Researcher: The target is a DsrE/DsrF-like family protein from Succinivibrionaceae, possibly one domain of it: MILIVISSSPVIDNLYEQGIETALNLADAEIDVSVLIEGEFLNCVEANPQCTGAKKLGQCKLYEVSVYSQSKVDLPFVKAIDTANLQQQASKIVVF

The starting nanobody, numbered sequentially along its chain, is: QVQLVESGGGLVQAGGSLRLSCAASGSTSGIFLMGWYRQAPGKQREVVATSLKIGRIKYADSVKGRFTISRDNDKNTVDLQMNNLKPEDTADYYCRAETQLTGYRFADYWGQGTQVTVSS

Modeller: Every structure and binding outcome here is a prediction, computed rather than measured.

Researcher: Would Thr99→Val/Gln100→Glu/Gly103→Asp, all in CDR3, tighten or loosen the modelled grip?

Modeller: Loosen it, so the starting design remains the template, our best so far. There, Thr99 makes no lasting contact, Gln100 rests against the target's Leu62, and Gly103 grazes its Ala54, Lys55 and Gly58. The mutant has no reliable pose. Burying new charges may be costly, but the substitutions can't be judged separately.

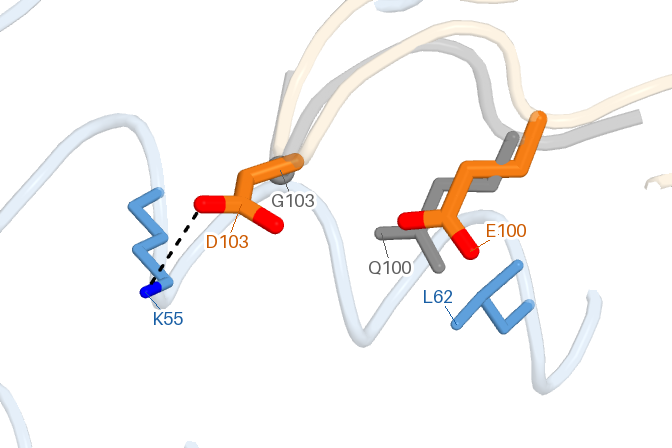
Gly103→Asp and Gln100→Glu near target Lys55 and Leu62, with old side chains gray, new ones orange and target residues blue. Each close-up shows one of several predicted models, with close polar atoms joined by dashes; only those that persist from model to model count as bonds in the text.

Researcher: Is Ile54→Phe/Glu98→Tyr/Gln100→Ile an upgrade?

Modeller: No, a large predicted downgrade. Ile54 in CDR2 lies against the target's Tyr63, and Glu98 in CDR3 forms a salt bridge with its Lys61. Tyrosine cannot keep that charge pair, which may contribute, though the mutant's placement is uncertain.

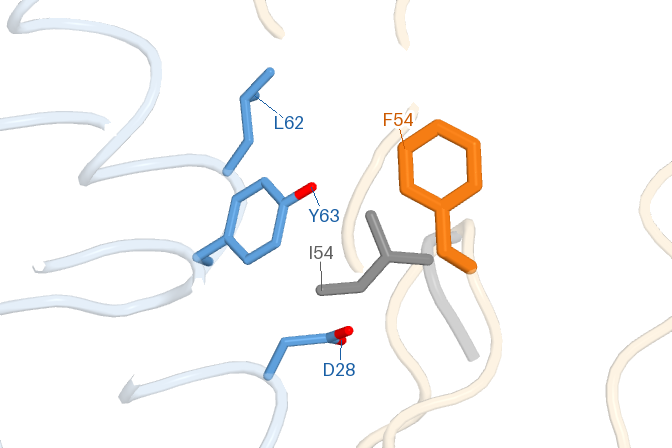
Ile54→Phe overlaid on the template's pose, near target Asp28, Leu62 and Tyr63.

Researcher: Does binding get worse or better with Phe32→Tyr?

Modeller: Worse, by prediction. This CDR1 ring sits against the target's Lys61 and Leu62. Tyrosine adds only a hydroxyl, yet no dependable pose emerges, and the contacts don't say why.

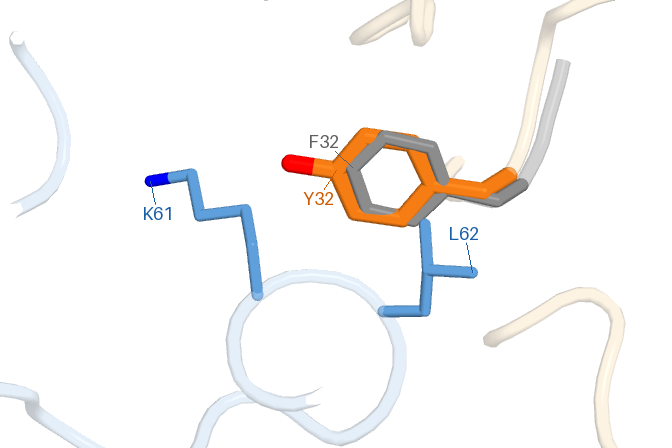
Phe32→Tyr near target Lys61 and Leu62.

Researcher: After Phe106→Leu, does predicted binding go down?

Modeller: Yes, sharply, and the pose becomes uncertain. Phe106 in CDR3 nestles against the target's Gly58, Lys61 and Phe77. Glycine leaves room on a helix surface, which a flat ring probably covers better than leucine.

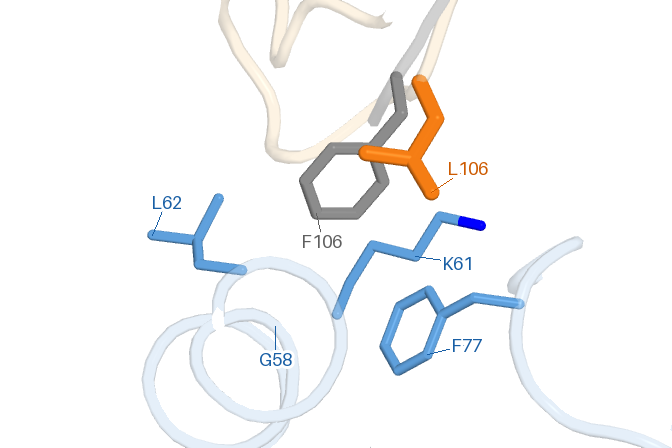
Phe106→Leu overlaid on the template's pose, near target Gly58, Lys61, Leu62 and Phe77.

Researcher: Would Phe106→Tyr tighten or loosen the grip?

Modeller: The model says loosen it, though less than leucine does. Again the pose is unreliable. Keeping the ring seems to help, but a polar hydroxyl may fit poorly in that largely nonpolar spot.

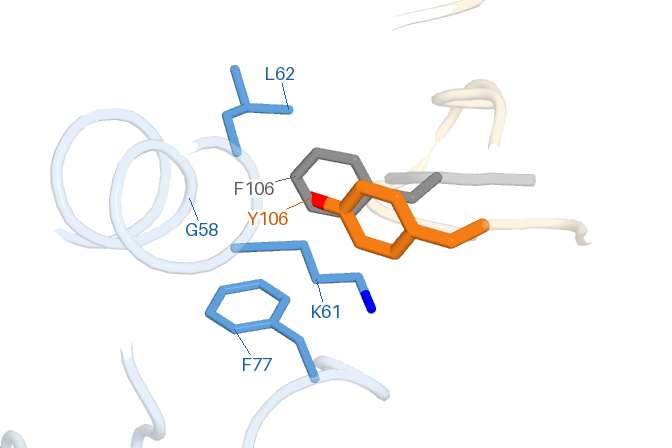
Phe106→Tyr near target Gly58, Lys61, Leu62 and Phe77.

Researcher: Is Arg105→Lys an upgrade?

Modeller: More of a sidegrade, as predicted, so the template stays. Arg105 in CDR3 forms a salt bridge with the target's Asp74, while the shorter lysine finds no steady partner. That bridge apparently adds little.

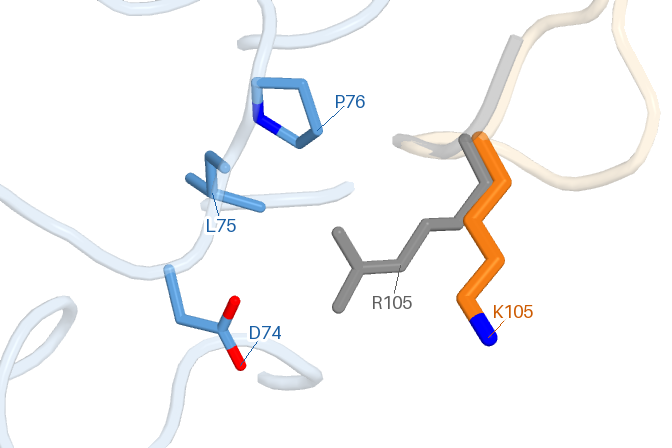
Arg105→Lys near target Asp74, Leu75 and Pro76.

Researcher: Is binding worse or better with Leu33→Ala?

Modeller: Most likely neither, in the model. Leu33 in CDR1 leans on the target's Glu64, and alanine loses that contact. A greasy side chain against an acidic one is probably worth little.

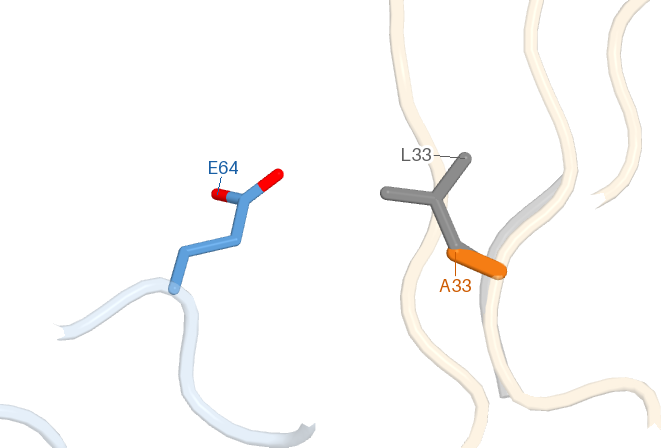
Leu33→Ala near target Glu64.

Researcher: Does binding drop after Arg56→Ile?

Modeller: No, it is predicted to stay level. Arg56 in CDR2 hydrogen-bonds to the target's backbone at Ala27 and Tyr63, whereas isoleucine only brushes Ala27. Water may readily replace those bonds. We keep arginine.

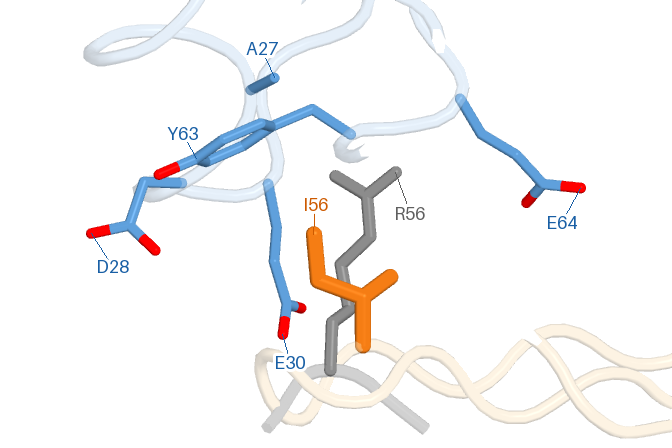
Arg56→Ile near target Ala27, Asp28, Glu30, Tyr63 and Glu64.

Researcher: Would Phe106→Ile tighten or loosen the hold?

Modeller: Loosen it greatly, by prediction, leaving no trustworthy pose. Isoleucine is hydrophobic, but its branched shape probably cannot lie across the target's Gly58 as the ring does.

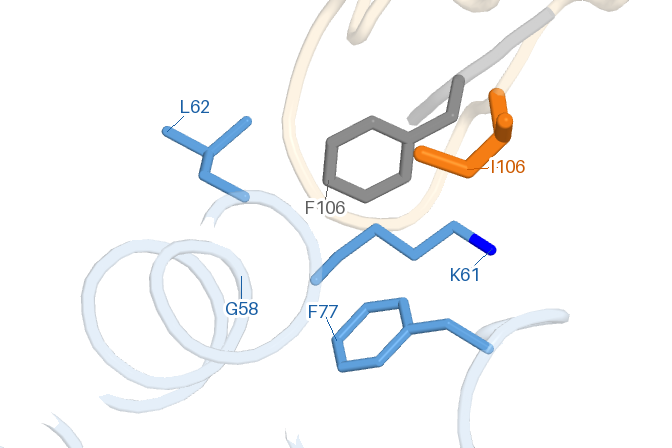
Phe106→Ile overlaid on the template's pose, near target Gly58, Lys61, Leu62 and Phe77.

Researcher: Is Phe106→Met an upgrade?

Modeller: No, a steep computed downgrade, with the pose unresolved. Even a flexible nonpolar chain fails to replace the ring, which suggests that shape matters here beyond hydrophobicity.

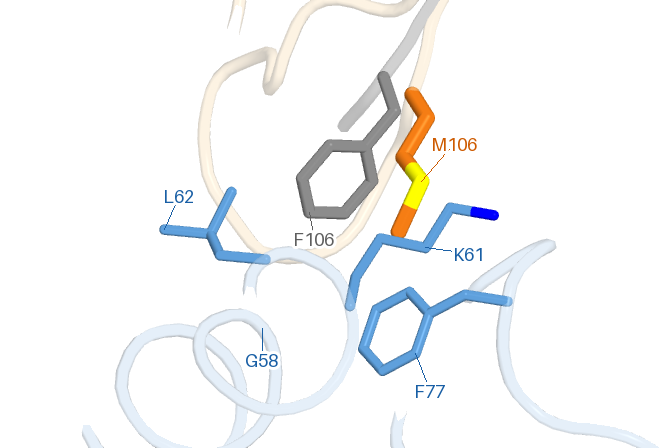
Phe106→Met overlaid on the template's pose, near target Gly58, Lys61, Leu62 and Phe77.

Researcher: Does Leu52→Phe/Gly103→Asn/Arg105→Leu make binding worse or better?

Modeller: Worse, the model suggests. Leu52 in CDR2 fits against the target's Tyr63 and Glu64, where a ring might be crowded. The bridge to its Asp74 is impossible too, though that seemed dispensable earlier. Without a credible pose, no one substitution takes the blame.

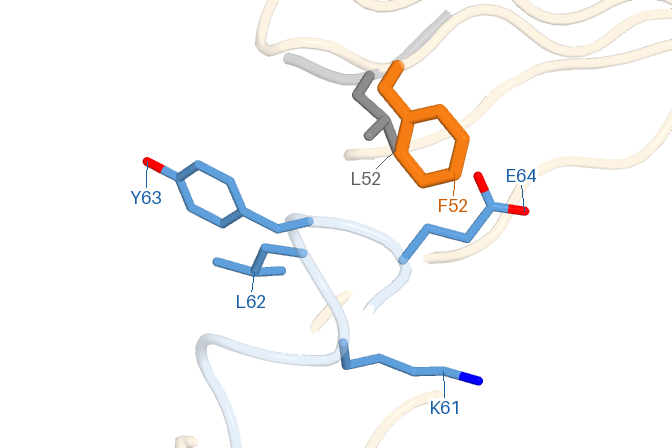
Leu52→Phe near target Lys61, Leu62, Tyr63 and Glu64.

Researcher: After Thr50→Lys, does binding go down?

Modeller: No, predicted binding goes up, and this mutant becomes the template. Thr50 in CDR2 has no stable contact, but lysine reaches the target's Glu64, lying along it and forming a salt bridge. The binder's Glu98 is also near Glu64, so the positive charge may ease their repulsion.

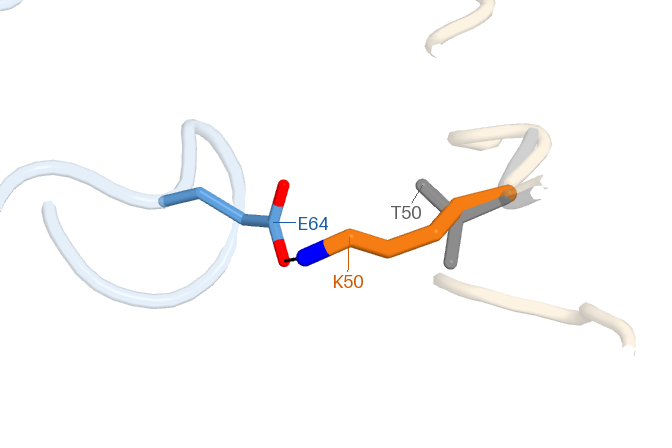
Thr50→Lys near target Glu64.

Researcher: Would Tyr104→Val tighten or loosen the grip?

Modeller: Tighten it considerably, by prediction, so valine joins Lys50 in the template. Tyr104 in CDR3 touches the target's Gln50, Ala54, Lys55 and Leu75. Valine gives up Gln50 and keeps the rest, while the binder's Arg56 gains contact with target Glu30. A compact side chain perhaps lets the nanobody seat better.

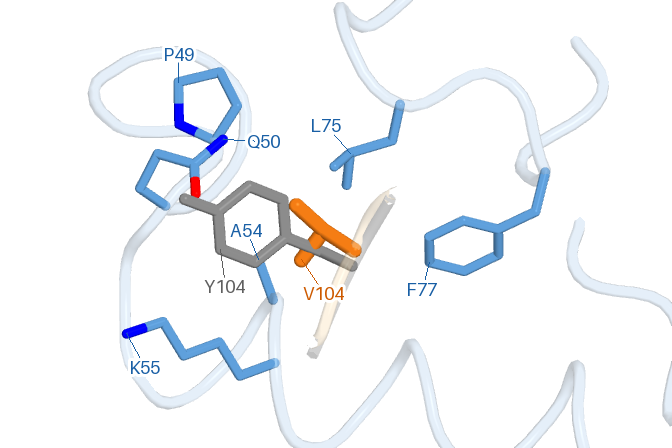
Tyr104→Val near target Pro49, Gln50, Ala54, Lys55, Leu75 and Phe77.

Researcher: Is Leu52→Met an upgrade?

Modeller: No, a predicted downgrade. Methionine still meets the target's Glu64 but loses its Tyr63, suggesting that leucine's branched tip is what fits against that ring.

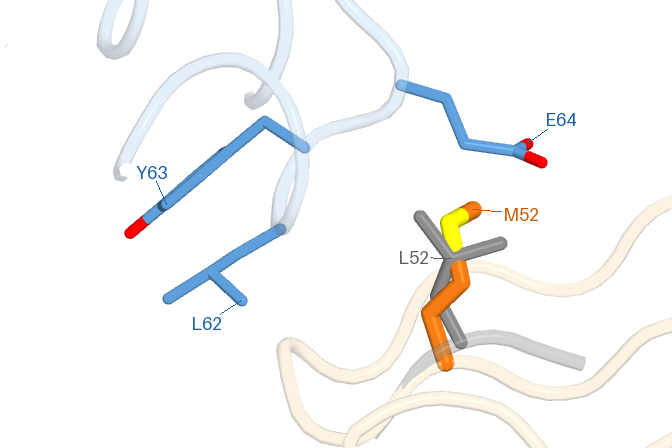
Leu52→Met near target Leu62, Tyr63 and Glu64.

Researcher: On this template, is binding worse or better with Phe32→Tyr?

Modeller: Most likely neither, the model says, so phenylalanine stays. Tyrosine holds the contacts with the target's Lys61 and Leu62, although the binder's Glu98 loses its bridge to Lys61. The same substitution hurt the starting design, so the improved template may be more forgiving.

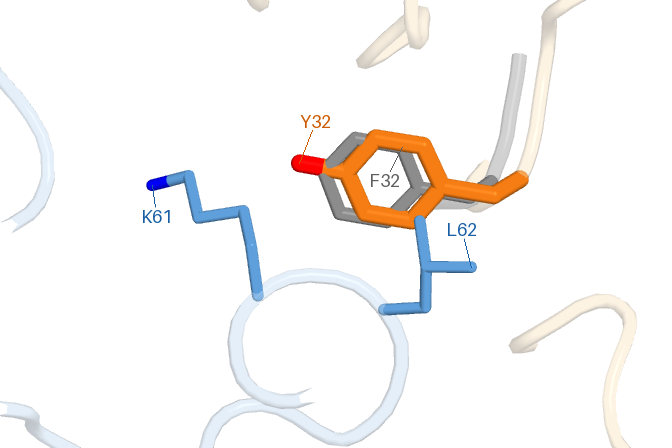
Phe32→Tyr near target Lys61 and Leu62.

Researcher: Does binding fall after Phe32→Gln?

Modeller: Yes, predicted binding falls a long way. Glutamine keeps the target's Leu62 but loses its Lys61, and the nanobody shifts. Binder Leu33, Lys50 and Leu52 stop resting against target Glu64. Leu52 now meets target Leu62, and Arg56 reaches target Glu21 and Leu24, evidently without compensating. A ring at 32 seems to hold the nanobody in position.

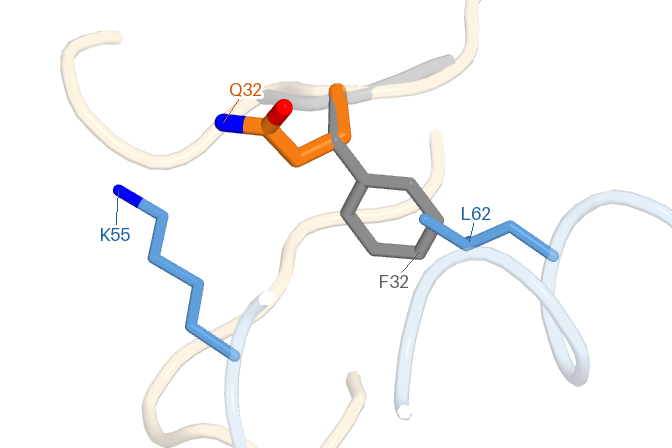
Phe32→Gln, with the old binder overlaid on the new pose, near target Lys55 and Leu62.

Researcher: Would Phe32→Thr/Leu52→Tyr/Arg56→Thr tighten or loosen the hold?

Modeller: Loosen it badly in the model, with no convincing placement. It removes the ring beside the target's Lys61 and Leu62, the leucine against its Tyr63, and the arginine reaching its Ala27 and Glu30. Earlier mutants cast suspicion on the first two substitutions, but neither is isolated here.

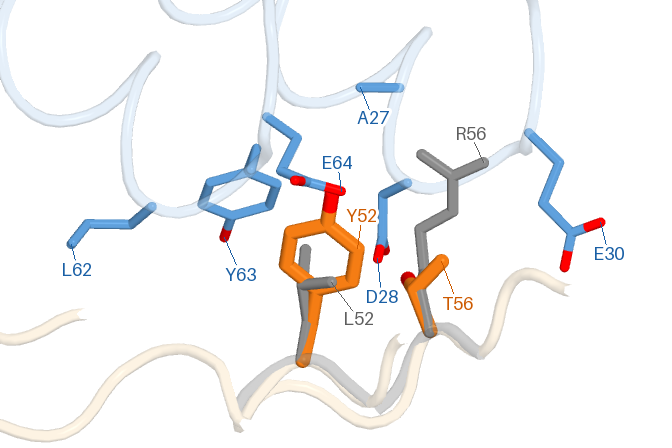
Leu52→Tyr and Arg56→Thr overlaid on the template's pose, near target Ala27, Asp28, Glu30, Leu62, Tyr63 and Glu64.

Researcher: Is Lys53→Arg/Ile54→Gln/Gly103→Gln an upgrade?

Modeller: Yes, a predicted upgrade, and all three carry forward. Position 53 in CDR2 has no steady contact either way. Gln54 keeps isoleucine's contact with the target's Tyr63 and adds a hydrogen bond to the backbone of its Leu62. Gln103 lies against target Lys55, which glycine only skimmed, and binder Phe106 gains target Leu62. The glutamines plausibly help, but the credit can't be divided.

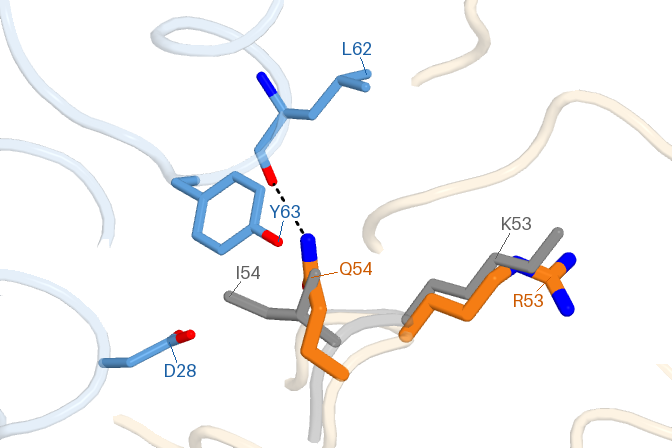
Ile54→Gln and Lys53→Arg near target Asp28, Leu62 and Tyr63.

Researcher: Which design is best overall?

Modeller: That one, combining Thr50→Lys/Lys53→Arg/Ile54→Gln/Gly103→Gln/Tyr104→Val. It has a confidently modelled interface and is predicted to bind far better than the start: QVQLVESGGGLVQAGGSLRLSCAASGSTSGIFLMGWYRQAPGKQREVVAKSLRQGRIKYADSVKGRFTISRDNDKNTVDLQMNNLKPEDTADYYCRAETQLTQVRFADYWGQGTQVTVSS

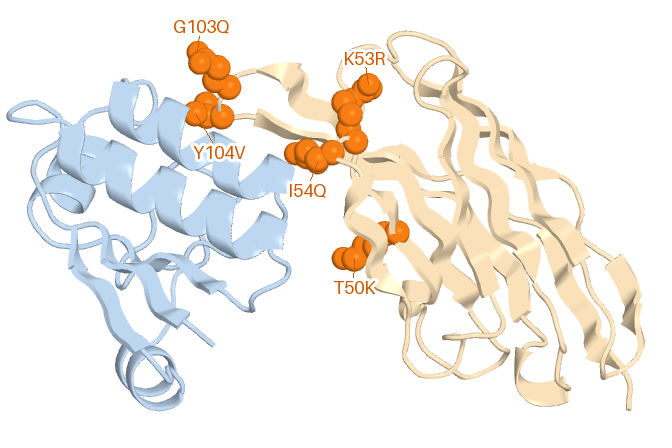
The final complex, target pale blue and binder pale orange, with side chains that differ from the start as orange spheres.

Researcher: What does this target want from a binder?

Modeller: The predictions favor rings against the target's helix from Gly58 to Leu62: phenylalanine at binder position 106, also reaching target Phe77, and phenylalanine at 32, where tyrosine is tolerated only on the improved template. They favor compact valine at 104 against target Ala54, Lys55 and Leu75, leucine at 52 against its Tyr63, and lysine at 50 paired with its Glu64. Glutamines at 54 and 103 look useful, though only as part of a group, and Glu98 supplies a bridge to target Lys61.

Binder positions 33, 56 and 105 appear more forgiving, at least in the starting design. The predictions argue against non-aromatic side chains at 32 or 106, tyrosine at 104 or 106, and methionine at 52.